Target, ribonuclease HII from Bacteroidota: MRSLPEGVEAGCDEAGRGCLAGPVFAAAVCLPVGFSHPLVRDSKQLSPTAREQARALIERCAIAWRVCRVDPRVIDAINILQASVLAMQMAVDGLPIRPDLVLVDGNYFRPFGGYTYRCEVKGDGRFLSVAAASILAKTHRDAFMEQLAAEYPGYGWGQNKGYPTAAHQQAIAERGVTPWHRLSFGRSGDTM

Starting binder, a 63-residue minibinder: HLSPAEAAYANLMIVLHRLMRRLKDAKERGDKDTFDHAFMLFKKVVKAFGVEEMYDKLRAYLQ

The site centres on a helical stretch of the target, where Val74, Ile78, Leu86 and Met90 offer hydrophobic surface among the polar side chains of Arg73, Gln82, Gln89 and Asp93. Around it lie the target's Arg69 to Asp71 segment, a loop running from Arg110 to Gly114, and another carrying Pro179 and Trp180. The binder meets the site with two helices: Asn11, Val15, Arg18 and Arg22 make the starting contacts from helix 1, and His37, Leu41 and Phe49 those from helix 2.

All structures and binding effects described here are computed, not measured. Each round makes one swap in the baseline, the best binder so far, which is at first the starting sequence.

Round 1. Predicted effect on affinity, Ala48Met: strongly detrimental. Ala48, on binder helix 2, only grazes target Arg73 and Ala77. Methionine rests against target Asp76 and Ala77 and makes a backbone hydrogen bond to Arg73, while binder Arg18 gains a salt bridge to target Asp93. These added contacts do not explain the loss, though a long side chain may be hard to fit so close to the target helix. Ala48 stays.

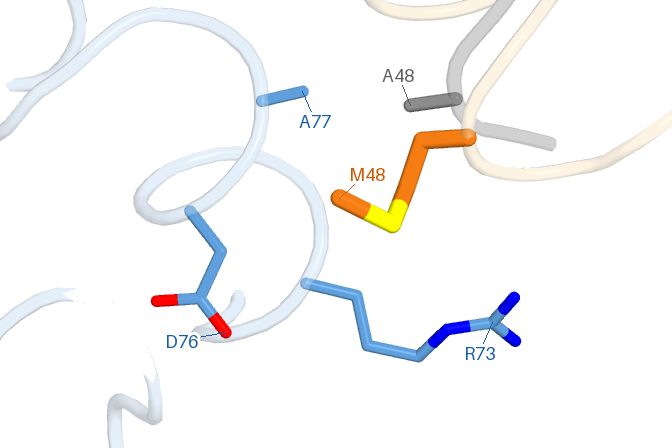
Ala48Met beside target Arg73, Asp76 and Ala77, with the old side chain in gray, the new one in orange and target residues in blue. Dashes in these pictures mark polar contacts in a single prediction; a bond that most other predictions lack is treated as absent in the text.

Round 2. Ala7Ile has essentially no effect on predicted binding. On helix 1, the alanine sits at the fringe of target Arg69 and Asp71, whereas isoleucine reaches the ring of target Trp180. A branched hydrocarbon suits an aromatic neighbour, but the extra bulk seems to add little here, and the swap is not kept.

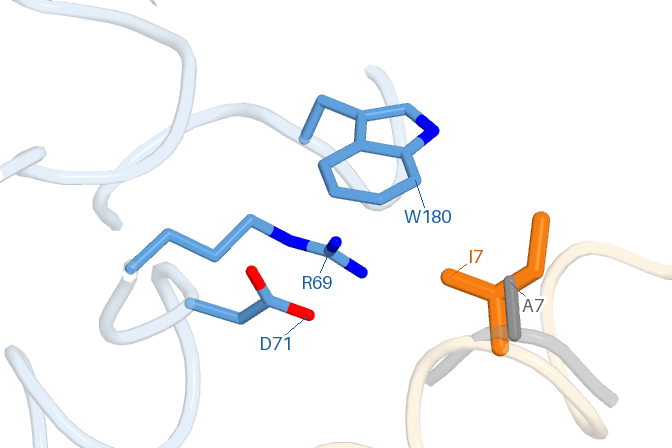
Ala7Ile with target Arg69, Asp71 and Trp180.

Round 3. The His37Arg variant is expected to lose affinity for the target. His37, on helix 2, hydrogen-bonds to target Gln82 and Arg110 and lies against the latter. Arginine gives up those contacts and brings its own positive charge close to Arg110. Lost bonds and repulsion probably outweigh the salt bridges that binder Arg18 and Arg21 gain with target Asp93. The baseline is unchanged.

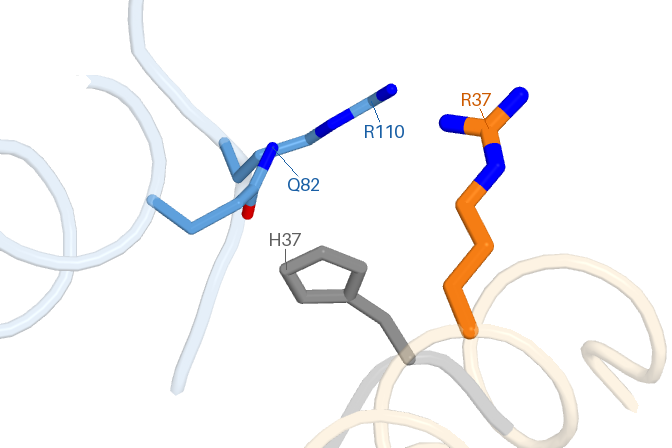
His37Arg with target Gln82 and Arg110.

Round 4. Computed effect on affinity, Asn11Phe: strongly detrimental. From helix 1, Asn11 hydrogen-bonds to the backbone of target Arg69 and Asp71 and nestles against Asp71. With phenylalanine, the binder cannot be placed reliably on the target, so there are no new contacts to read. The small amide likely anchors the helix in a way that a large ring without hydrogen-bonding groups cannot. Asn11 is retained.

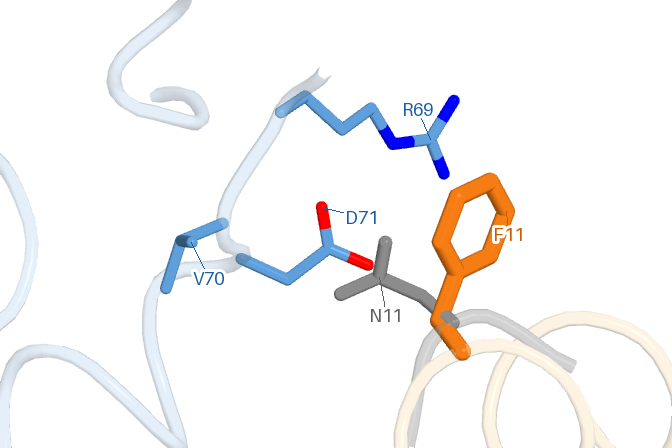
Asn11Phe with target Arg69, Val70 and Asp71.

Round 5. Leu41Phe greatly weakens modelled binding. Leu41, on helix 2, fits against target Ile78 and Gln82, and the phenylalanine variant again yields no trustworthy arrangement of the complex. Both side chains are hydrophobic, which suggests that size and shape matter here: a broad, rigid ring may not fit where leucine does. The baseline keeps Leu41.

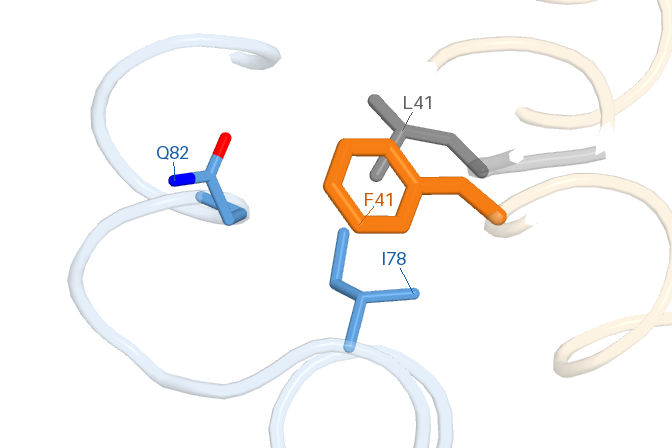
Leu41Phe with target Ile78 and Gln82.

Round 6. The Phe49Lys variant is predicted to lose affinity. Phe49, further along helix 2, covers target Arg73 and Val74, while lysine makes only glancing contact with Arg73. Elsewhere, binder Leu19 settles against target Leu86 and binder Val45 against target Val74, but Asn11 loses its bond to the target's Asp71 backbone. A flexible, positive side chain is probably a poor substitute for a ring beside a valine and an arginine. The swap is dropped.

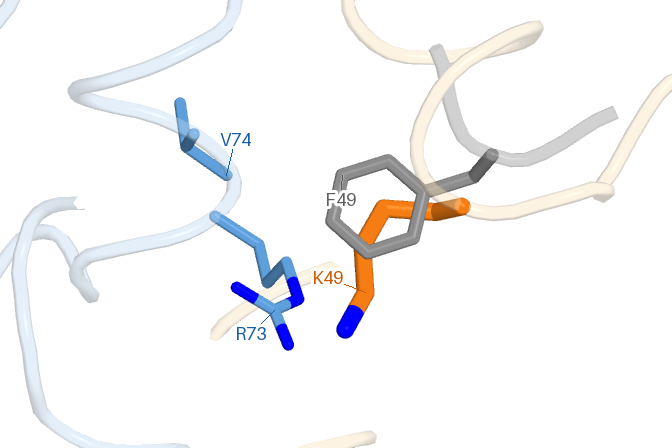
Phe49Lys with target Arg73 and Val74.

Round 7. Predicted effect on affinity, Arg22Gln: strongly beneficial. Arg22, on helix 1, hydrogen-bonds to target Gln89, lies against Gln89 and Phe112, and forms a salt bridge with Asp93. Glutamine keeps just the hydrogen bond, and binder Arg18 takes over the bridge to Asp93. One reading is that a shorter, neutral side chain satisfies Gln89 while easing the crowding of positive charge among binder Arg18, Arg21 and Arg22. Gln22 enters the baseline.

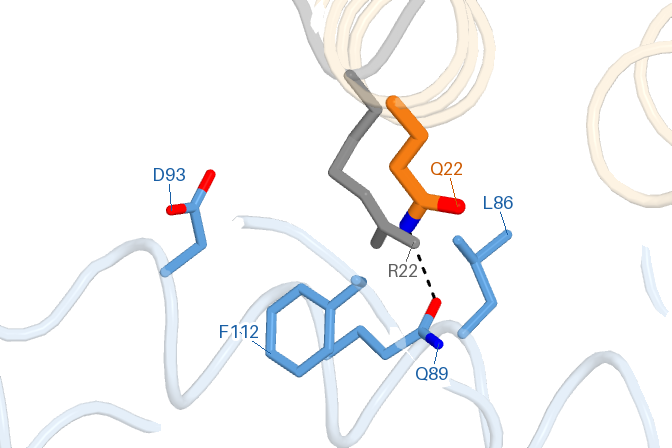
Arg22Gln with target Leu86, Gln89, Asp93 and Phe112.

Round 8. His37Asp weakens predicted binding. The histidine's hydrogen bonds to target Gln82 and Arg110 disappear, and aspartate finds no lasting contact of its own, although binder Gln22 picks up a hydrogen bond to Arg110. A negative charge might seem a natural partner for that arginine, but aspartate may be too short or wrongly angled to use it. His37 stays.

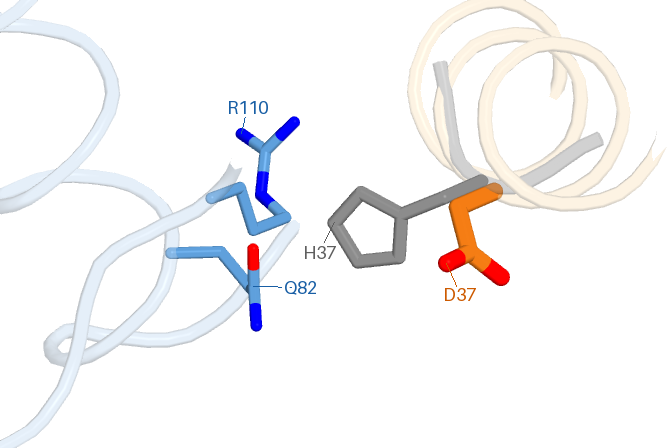
His37Asp with target Gln82 and Arg110.

Round 9. The Arg21Phe variant is expected to keep roughly the affinity of the baseline. In the current baseline, Arg21 on helix 1 forms a salt bridge with target Asp93. Phenylalanine merely brushes that residue, and binder Val15 loses contact with target Leu86. The bridge appears dispensable, perhaps because binder Arg18 also pairs with Asp93. The swap is not carried forward.

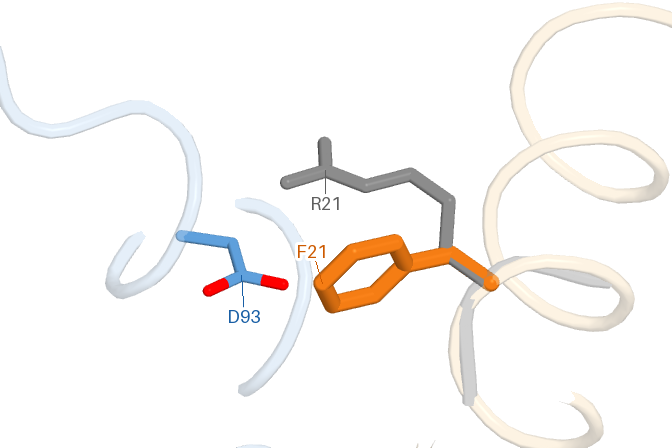
Arg21Phe with target Asp93.

Round 10. Modelled effect on affinity, Phe49Trp: detrimental. Tryptophan still lies against target Arg73 but lacks the phenylalanine's contact with Val74, and binder Val15 comes away from target Leu86. Lysine at position 49 also gives up Val74, so the position seems to need a side chain that fits both target residues, and being aromatic is not enough. Phe49 remains.

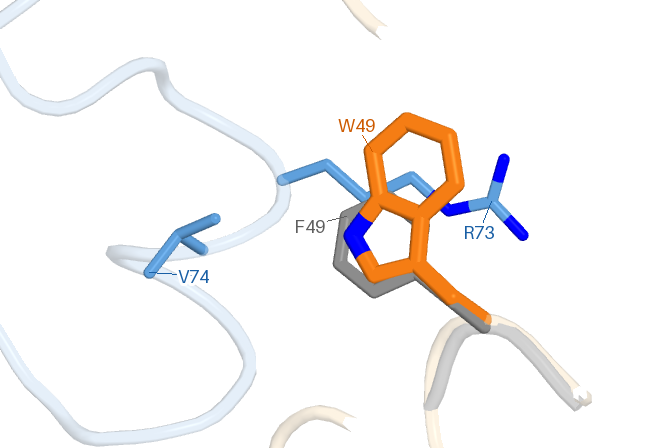
Phe49Trp with target Arg73 and Val74.

Round 11. Leu19Lys sharply weakens computed binding. Leu19, on helix 1, makes only light contact with target Leu86, and lysine is just as loosely associated with Leu86 and Gln89. So small a change in contacts does not account for the result. Plausibly the charge is costly to bury beside a hydrophobic patch, or the leucine supports the binder's own fold. Leu19 is kept.

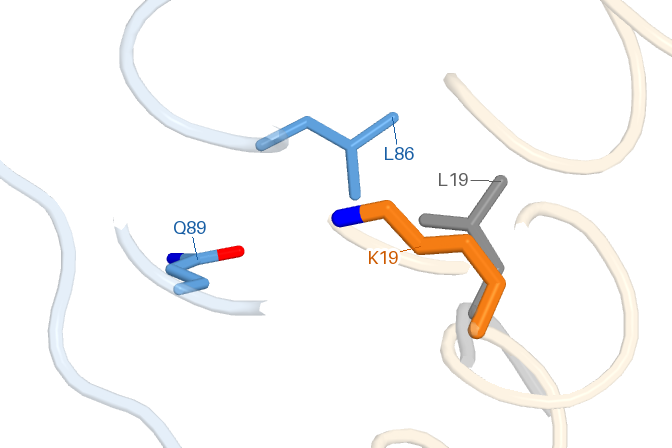
Leu19Lys with target Leu86 and Gln89.

Round 12. The His37Ser variant is predicted to lose a great deal of affinity. Serine scarcely reaches target Arg110 and makes neither of the histidine's hydrogen bonds. Positive, negative and small neutral replacements all fare worse at this position, which suggests that histidine has the reach and geometry to span target Gln82 and Arg110. The baseline is unchanged.

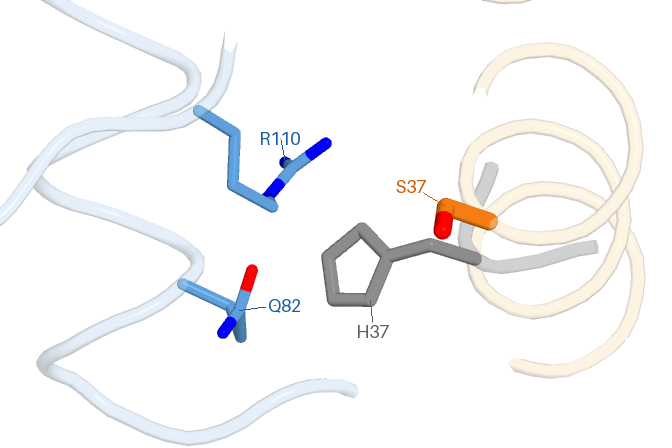
His37Ser with target Gln82 and Arg110.

Round 13. Effect on affinity, Asp25Gln: little or none expected. Asp25, late in helix 1, skims target Gly113, and glutamine skims both Gly113 and Asp93. Neither makes a firm contact in this comparison, which may be why removing the charge matters so little. Asp25 stays.

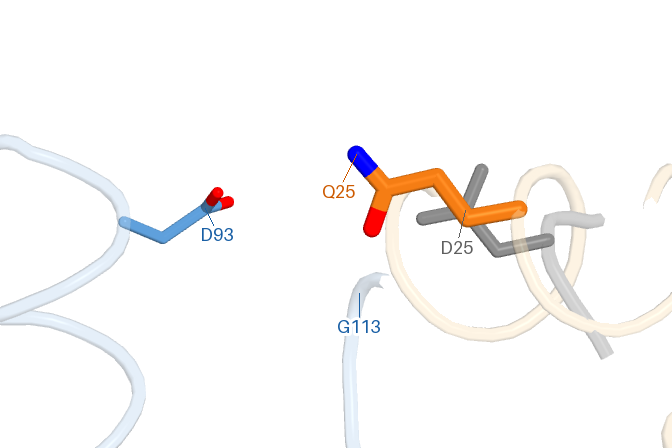
Asp25Gln with target Asp93 and Gly113.

Round 14. Arg18Ala improves predicted binding. Arg18, on helix 1, rests on target Met90 and bridges to Asp93, and alanine keeps only the Met90 contact. Binder Gln22 now lies against target Phe112 and binder Asp25 against target Gly113. On the other hand, binder Arg29 comes near the like-charged target Arg98, and binder Val15 loses target Leu86. Removing the long side chain may let the helix settle closer to the target loop, a fit apparently worth more than the salt bridge. Ala18 joins Gln22 in the baseline.

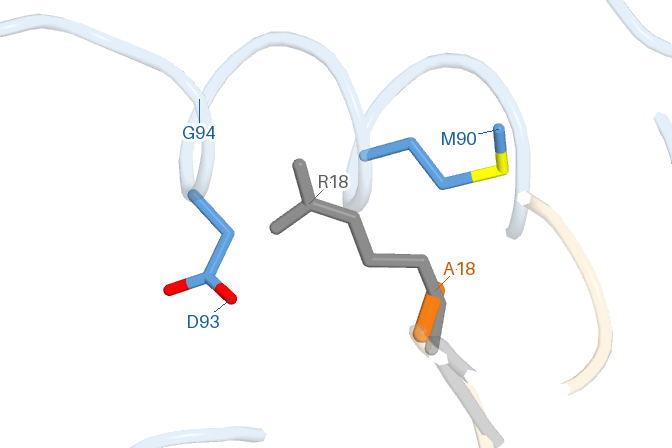
Arg18Ala with target Met90, Asp93 and Gly94.

Round 15. The Leu12Ala variant is expected to gain affinity for the target. Leu12, on helix 1, has no persistent contact with the target. Alanine lightly touches target Val74, and the neighbouring binder Asn11 gains a contact with target Val70. The benefit is probably indirect, with less bulk allowing the region around Asn11 to seat more snugly. Ala12 is carried forward.

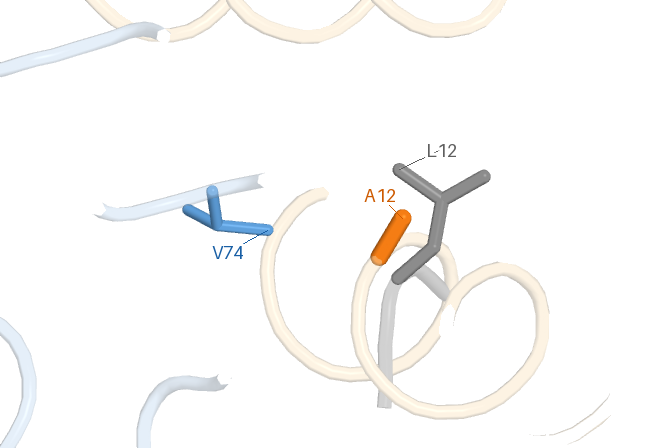
Leu12Ala with target Val74.

The best design overall is Leu12Ala + Arg18Ala + Arg22Gln. It is predicted to bind far better than the starting binder, and its interface is modelled with confidence.

Final sequence: HLSPAEAAYANAMIVLHALMRQLKDAKERGDKDTFDHAFMLFKKVVKAFGVEEMYDKLRAYLQ

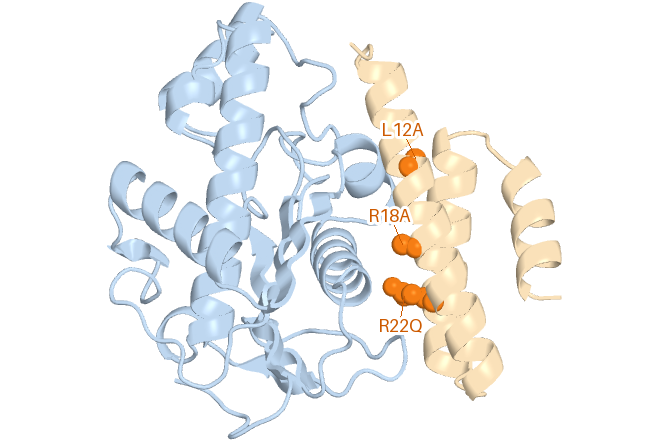
The whole final complex, with the target in pale blue, the binder in pale orange and the side chains of Leu12Ala + Arg18Ala + Arg22Gln as orange spheres.

Against this target, the predictions favor a few well-placed polar groups set among closely fitting hydrophobic ones. On binder helix 1, that means Asn11 bonding to the backbone of target Arg69 and Asp71, Val15 against target Val74 and Met90, and leucine at 19 against target Leu86. They also favor trimming this helix, with alanine at 12 and 18 and glutamine at 22, which bonds to target Gln89 and rests on Phe112. On binder helix 2, they favor His37 between target Gln82 and Arg110, Leu41 against target Ile78 and Gln82, a small residue at 48, and Phe49 across target Arg73 and Val74.

Binder positions 7, 21 and 25 each tolerate the one swap tried. The predictions argue against larger side chains at 11, 41, 48 and 49, lysine at 19 or 49, and replacing His37 with arginine, aspartate or serine. They also give no reason to keep an arginine solely for a salt bridge to target Asp93: at both 18 and 22, a shorter, neutral residue does better.